Interviewer: How does a nanobody grip a surface where hydrophobic side chains lie among charged groups and exposed backbone? That is the problem at this site on adenosylcobinamide kinase from an uncultured Clostridium species.

The target sequence is: MILITGGAFQGKRTYAMEHFQLTADDFVNGADCAEADLFQAKAVTDFQEYVRRVLKEGGDASTLAETLYTENPDILVITNELGSGVIPADPFDRQWREASGRAACDLAKYAVEVYRVVCGIGTVIKE

The starting nanobody is: DVQLQASGGGSVQAGGSLRLSCVASQNLKLFSLLGWYRQVPGSQRERVALIFGDTAVYAGSVEGRFTISRDNAKNSIYLQMNNLKPEDSAVYYCRAARIESYWGQGTQVTVSS

Predicted structure:
């Protein structure tokens, strides 16, 4: 498993494609992929949106990282840092921010490498 | 515990070829990442080539000259190095990783002009 994190619009997908020689067809999108596609994919973008979907369906987001690693240990995962900014008024959006952050921490434990991308520049934070 | 034994280093003239080998003490299918790295004294270790899942990835400086491969039956990782240049001189380290990384002891490659 490889984890790529960073803020929205920082060029994470382009970095992954160049640094790991992936093409656009290698990605599934966390916003709309089936669970079965996630377990077969080379890469997933917007994993925080998959966390959002699980929470909206009343699912348990605390096991997502372990399940994904168990089913697909060779996946490259791209996720947004849901950072400090305007605190959402909606209790669900606060739950989503926390769950996404915890999922990213758990993914980082399973990942062989972790990258942070800022302005299209990747930094190795775990190797 | 995983142990990696690197070999195949040596001295060669520019334009020559070498094949590095790395034997793992465990089944290579256990690892998500297999790779070769190199280090010149006074510099940071750099990635030369890796296999992640079923995809091989190369540093731009070695693309078209080096080929990483694996033999799961022999638990071995290889680096075929062709058209060697003096700037390829380094200690080469193999890596196997799943959650944790395991490193070989290194093998010296020296390319003379």

Designer: It has to cover the nonpolar patches while giving polar groups partners. At the start, binder F52 lies against target M1, I2, D74 and I75, while binder R95 forms a salt bridge with target E113. Numbering is sequential along each chain, with no antibody scheme. All the structures and binding effects discussed here are computed, not measured. Each step alters the template, meaning the best design so far.

Interviewer: What happens with D54L in CDR2 and I99L in CDR3?

Designer: Predicted affinity decreases. Binder position 54 has no lasting target contact with either side chain, and L99 meets target Y69 and Y110 as isoleucine does. Elsewhere, binder S32 loses its hydrogen bond to target D74, which may outweigh new bonds from binder Y37 and R95. Neither substitution is kept.

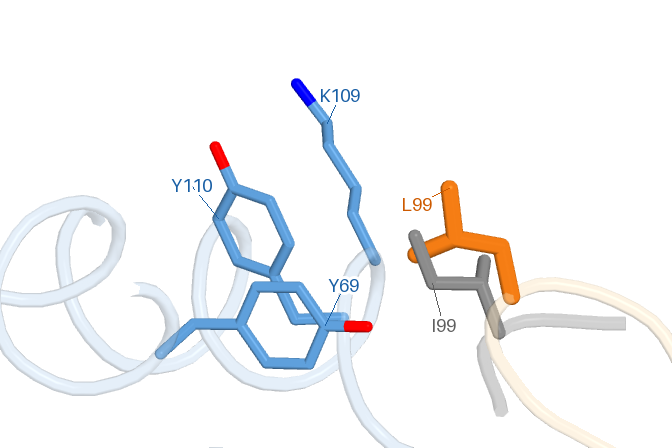
I99L is shown near target Y69, K109 and Y110, with the old side chain gray, the new one orange and target residues blue. The close-ups each come from a single predicted structure, whose polar contacts are dashed; the text follows the consensus of the predictions, so the two can differ.

Interviewer: And F52L with V57L, both in CDR2?

Designer: That is a large predicted loss. In the template, F52 covers the patch around target I2, and V57 rests on target F20 and Q21. The variant has no reliable placement, so its contacts are unknown. Leucine may be a poor replacement for a broad, flat ring, but the substitutions are not separated.

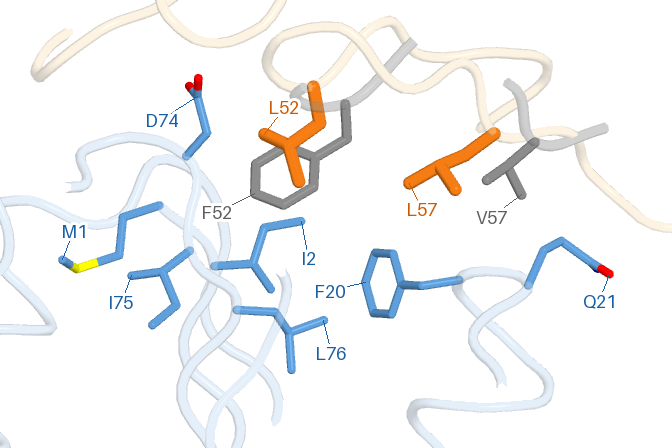
F52L and V57L are shown with target residues including I2, F20, Q21 and D74.

Interviewer: What about T55S alone, in the same loop?

Designer: It is predicted to bind much more weakly. Binder T55 only grazes target F20, Q21 and K42, yet with serine the calculation cannot settle on a complex. Those light contacts do not explain it. Perhaps threonine's branching helps shape the loop.

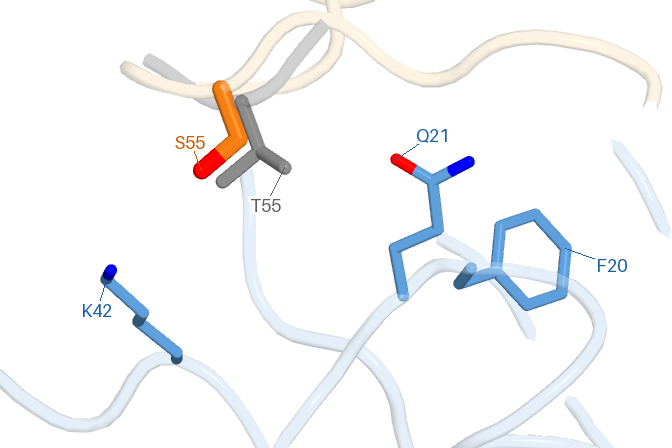
T55S is shown beside target F20, Q21 and K42.

Interviewer: How do S32V, V57L and R98M fare, one in each CDR?

Designer: They are strongly disfavored by the calculation, and no dependable pose emerges. Binder S32 hydrogen-bonds to target D74 and the P73 backbone, and valine has no hydroxyl to offer. That is a plausible cost, though the changes at V57 and at R98, which lightly brushes the target, could also contribute.

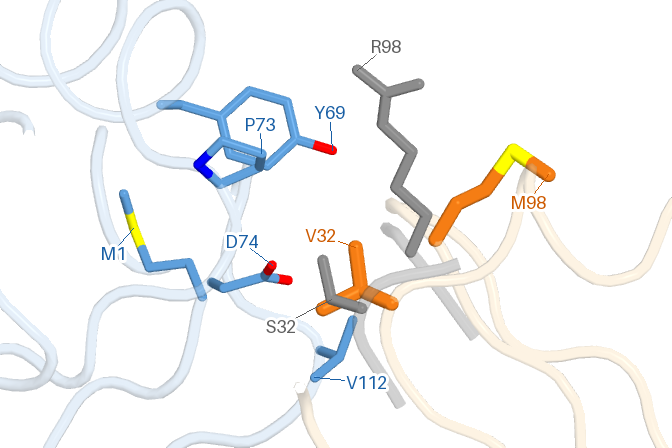
S32V and R98M appear with target M1, Y69, P73, D74 and V112.

Interviewer: What does F52W with I99P do?

Designer: Predicted affinity is essentially unchanged, so the template stays. The larger ring leaves target M1 and I75, reaches F20, L22 and L76, and hydrogen-bonds to the D74 backbone. Proline keeps target Y110 but trades Y69 for V112. Binder S32 loses its bond to D74 while binder Y37 and R95 gain bonds, so the exchanges may balance.

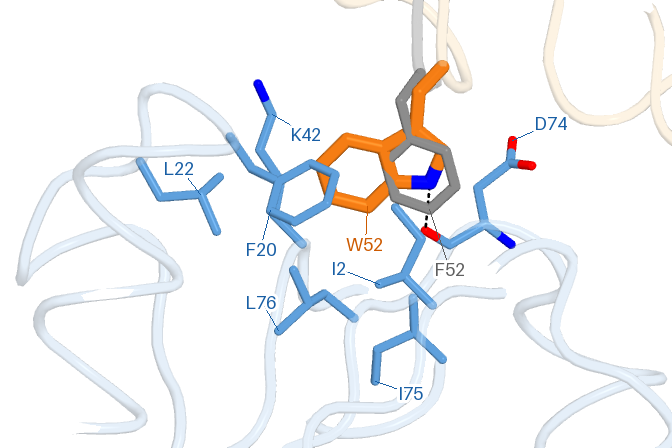
F52W is drawn among target residues including I2, F20, L22, D74 and L76.

Interviewer: And L33F, in CDR1?

Designer: The modelled interaction gets weaker. Phenylalanine keeps leucine's contacts with target V112 and E113 and adds I2, but binder framework residue R47 stops resting against target H19. The extra bulk may shift how the nanobody sits.

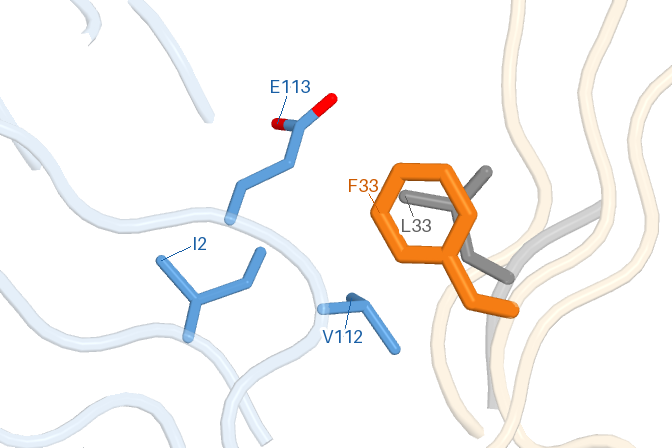
L33F is shown with target I2, V112 and E113.

Interviewer: What comes of A97G, in CDR3?

Designer: It gives a predicted gain and enters the template. Alanine sits against target V112, whereas glycine hardly reaches it, so added contact is not the explanation. Glycine may let the loop adopt a more comfortable backbone conformation.

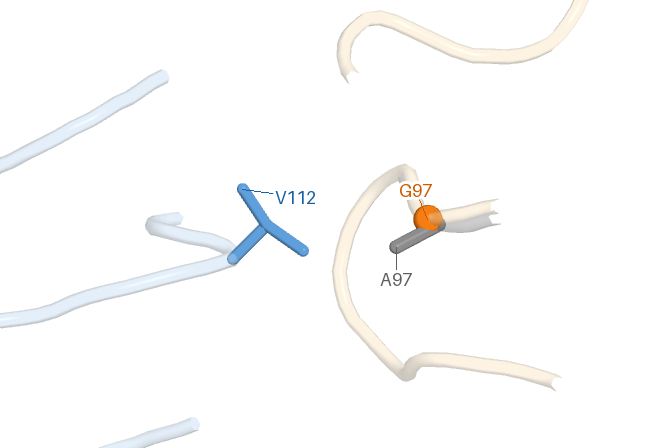
A97G is shown beside target V112.

Interviewer: On that template, what about S32L and L33Y in CDR1, with R95Y in CDR3?

Designer: Predicted affinity falls sharply, and the binding arrangement becomes uncertain. The step removes the serine that bonds to target P73 and D74, enlarges the side chain beside target V112, and takes away the charge paired with target E113. Any of these could hurt.

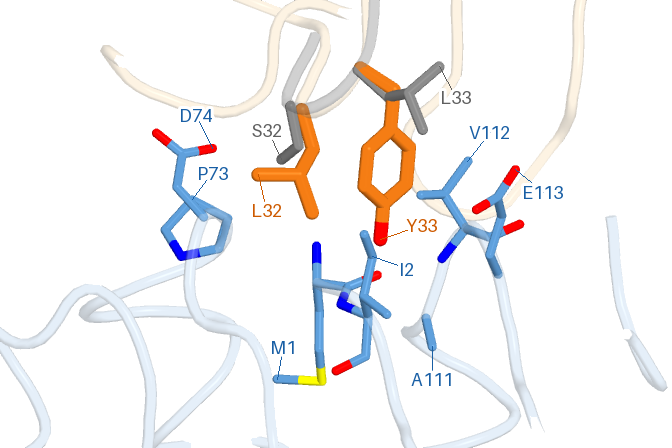
L33Y and S32L are overlaid on the template's pose, near target P73, D74, V112 and E113.

Interviewer: How about T55N and A56M, neighbors in CDR2?

Designer: This variant is predicted to bind more tightly, and both are carried forward. Asparagine retains light contact with target F20, Q21 and K42 and also brushes L22. Methionine, like alanine, only skims target Q21. The backbone of binder Y58 gains a hydrogen bond to Q21, suggesting a better seated loop, though neither substitution can claim that alone.

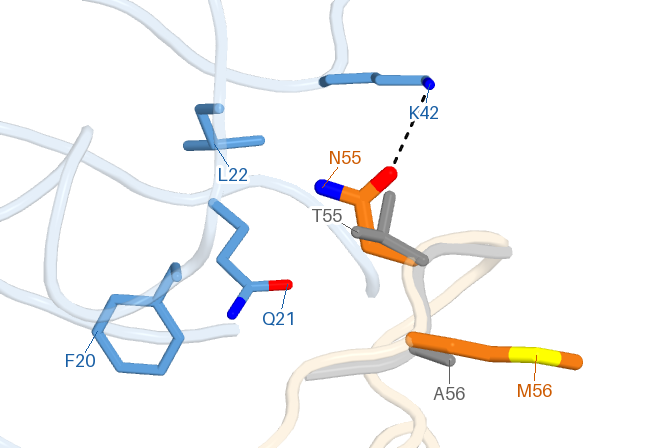
T55N and A56M appear with target F20, Q21, L22 and K42.

Interviewer: What follows from L33V with F52W?

Designer: There is no appreciable predicted change, and neither is adopted. The shorter valine keeps target V112 but loses E113. Tryptophan again gives up target M1 and I75, reaches F20, L22 and L76, and bonds to the D74 backbone. Contact seems to be redistributed without net benefit.

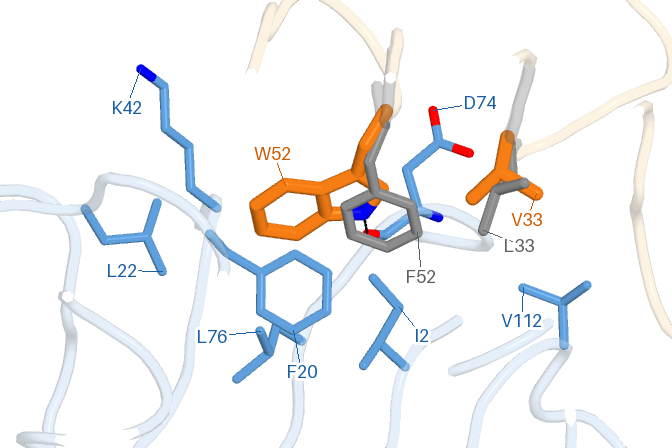
F52W and L33V are drawn with target residues including I2, F20, D74 and V112.

Interviewer: And V57A together with I99P?

Designer: The modelled interaction gets much weaker. Alanine still meets target F20 and Q21, but offers less surface, and proline keeps target Y110 while losing Y69. Binder S32 loses its bond to target D74 and binder F52 leaves target M1, although hydrogen bonds form elsewhere. I99P appeared earlier in a neutral pair, which casts suspicion on V57A without isolating it.

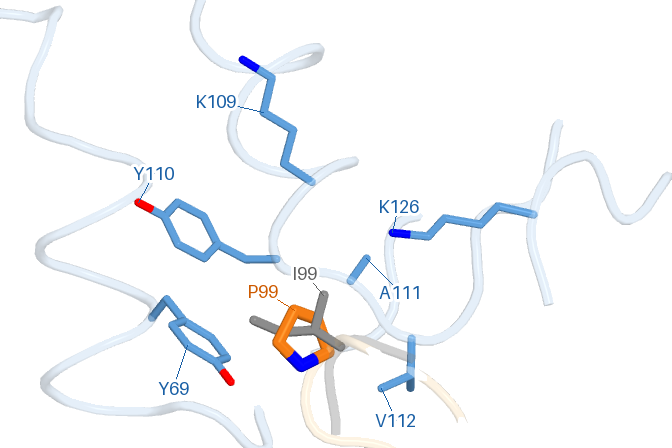
I99P is shown near target residues including Y69, Y110, V112 and K126.

Interviewer: What is the result of L33R and N55I?

Designer: It is a large predicted loss, with no trustworthy model of the complex. Arginine might seem suited to target E113, but it replaces a leucine that also covers the nonpolar V112. Isoleucine removes a polar amide near target Q21 and K42. Either mismatch could be responsible.

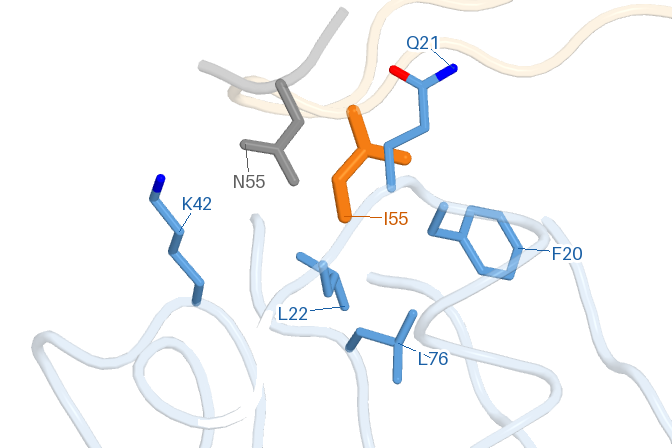
N55I appears with target F20, Q21, L22, K42 and L76.

Interviewer: What about G53L in CDR2, paired with R95Y?

Designer: The calculation strongly disfavors it and cannot place the binder reliably. Binder G53 only just reaches target D74, and leucine brings hydrophobic bulk to that polar spot. Tyrosine cannot reproduce the salt bridge to target E113. Both steps containing R95Y fare badly, but it always has company.

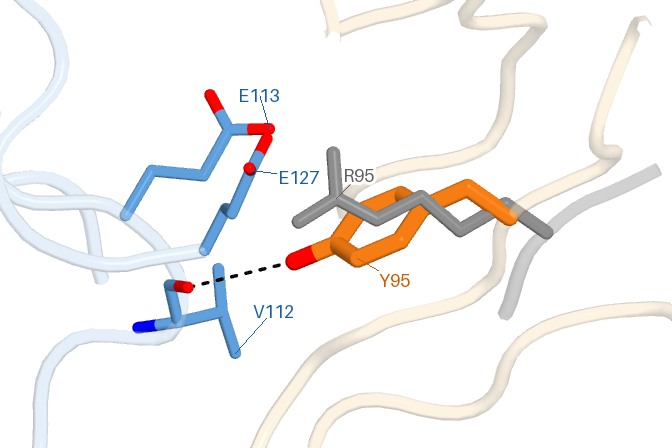
R95Y is shown with target V112, E113 and E127.

Interviewer: How does F52L do with Y58D, also in CDR2?

Designer: Predicted affinity decreases steeply, leaving no clear pose to inspect. The ring over target I2 disappears again. Binder Y58 bonds to target Q21 through its backbone, which aspartate could do in principle, but a small charged side chain might unsettle that segment.

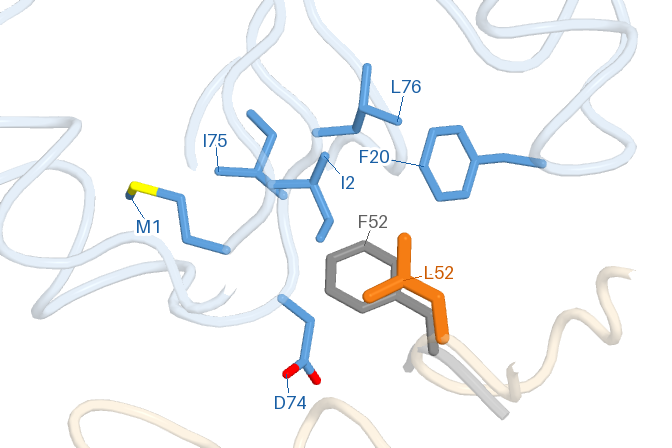
F52L is drawn with target M1, I2, F20, D74, I75 and L76.

Interviewer: And F52W by itself?

Designer: It is predicted to bind more weakly. Tryptophan keeps target I2 and D74, exchanges M1 and I75 for F20, L22 and L76, and bonds to the D74 backbone. Its wider reach apparently does not make a better fit. Since the pairing with L33V is neutral on this same template, the smaller valine may help accommodate it.

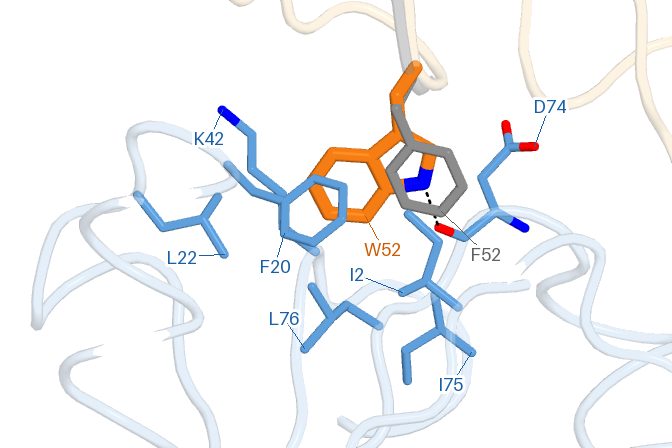
F52W appears among target residues including I2, F20, L22, D74 and L76.

Interviewer: What about F52N with S101V, in CDR3?

Designer: That brings a large predicted loss and an unresolved binding mode. Binder S101 has only glancing contact with target V112 and E127, whereas F52 covers nonpolar target M1, I2 and I75. A small amide on that patch is the likelier problem, though valine may contribute.

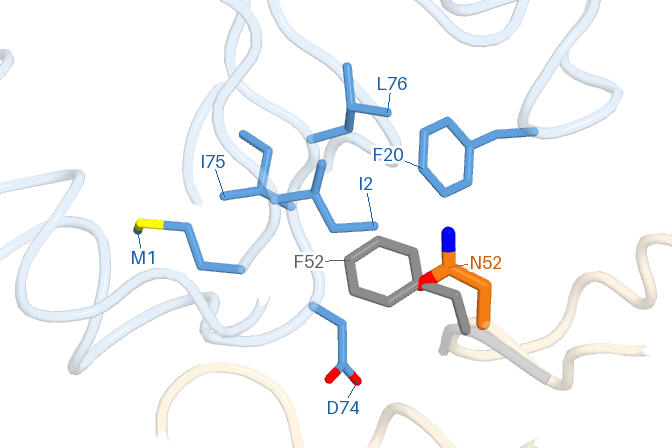
F52N is overlaid on the template's pose, beside target M1, I2, F20, D74, I75 and L76.

Interviewer: How do L33I, F52Y and V57L behave together?

Designer: The modelled interaction becomes far weaker. Binder positions 33 and 57 keep their partners. Tyrosine hydrogen-bonds to the target backbone at I2, D74 and I75, but loses nonpolar contact with M1 and I75. Binder L50 also leaves target F20, and binder Y58 loses its bond to target Q21. Together, these conservative substitutions may displace CDR2.

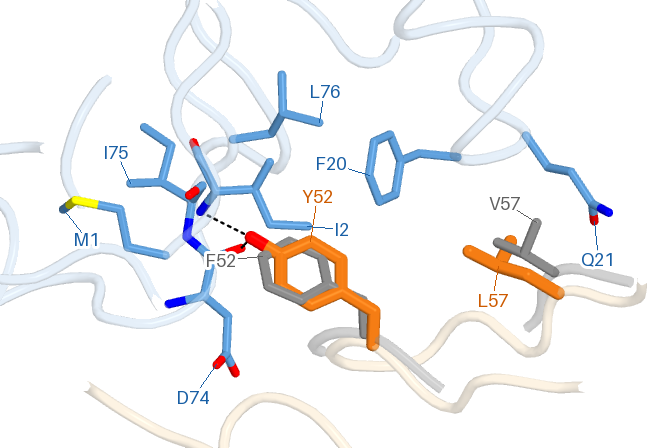
F52Y and V57L are shown with target residues including I2, F20, Q21, D74 and I75.

Interviewer: What happens with G53Q, V57I and I99M?

Designer: Predicted affinity increases, and all three join the template. Glutamine lies along target K42 and hydrogen-bonds to the K42 and D74 backbones, using reach that glycine lacks. Isoleucine keeps valine's branching and its contacts with target F20 and Q21. Methionine retains target Y69 and Y110, while its backbone bonds to target K126. Elsewhere, binder R47 trades contacts with target H19 for a salt bridge to E113, binder F52 exchanges target M1 for F20, and binder S32 bonds to the M1 backbone. The credit belongs to the combination.

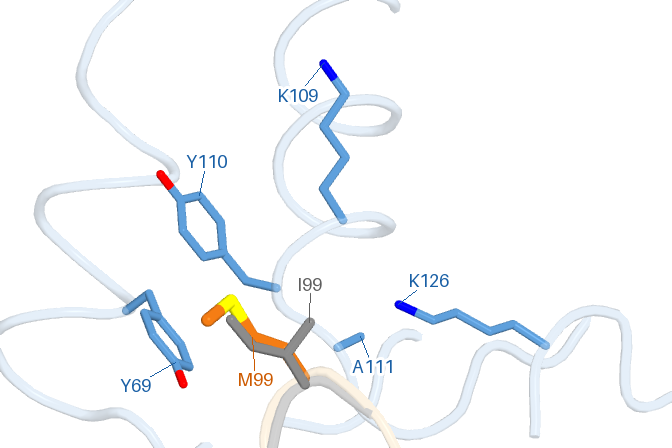
I99M is shown with target Y69, K109, Y110, A111 and K126.

Interviewer: Which design comes out best overall?

Designer: The one carrying G53Q, T55N, A56M, V57I, A97G and I99M. It is predicted to bind far more tightly than the start, and its interface is modelled with confidence.

Its sequence is: DVQLQASGGGSVQAGGSLRLSCVASQNLKLFSLLGWYRQVPGSQRERVALIFQDNMIYAGSVEGRFTISRDNAKNSIYLQMNNLKPEDSAVYYCRAGRMESYWGQGTQVTVSS

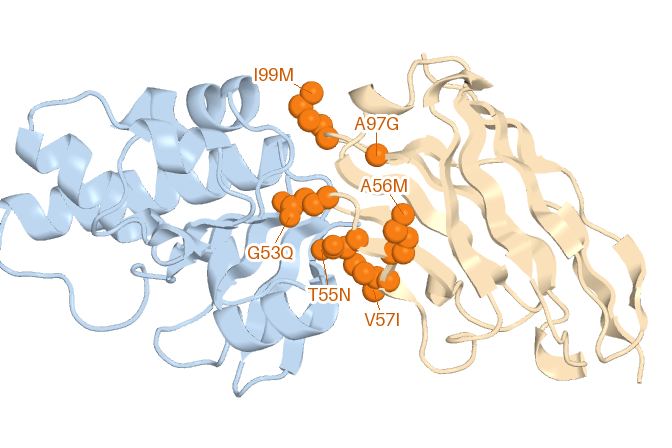
The whole final complex has the target in pale blue and the binder in pale orange, with side chains that differ from the start as orange spheres.

Interviewer: So what does this target want from a binder?

Designer: The predictions favor closely fitted hydrophobic side chains bordered by polar ones. In CDR2, that means phenylalanine at 52 against target I2, F20 and L76, with L50 and a beta-branched residue at 57 also covering target F20. Binder L33 meets target V112, and binder M99 meets target Y69 and Y110, with glycine preferred over alanine at 97.

Around those contacts, the favored design offers the hydroxyl of S32 to the region around target D74, and Q53 and N55 to exposed target backbone. Binder R47 and R95 both pair with target E113. The backbones of binder M56 and R98 bond to target Q21 and V112, respectively.

Single substitutions argue against serine at 55, phenylalanine at 33 and tryptophan at 52. With less certainty about the cause, the predictions also disfavor combinations that remove the ring at 52, replace S32 or R95, or put leucine or alanine at 57.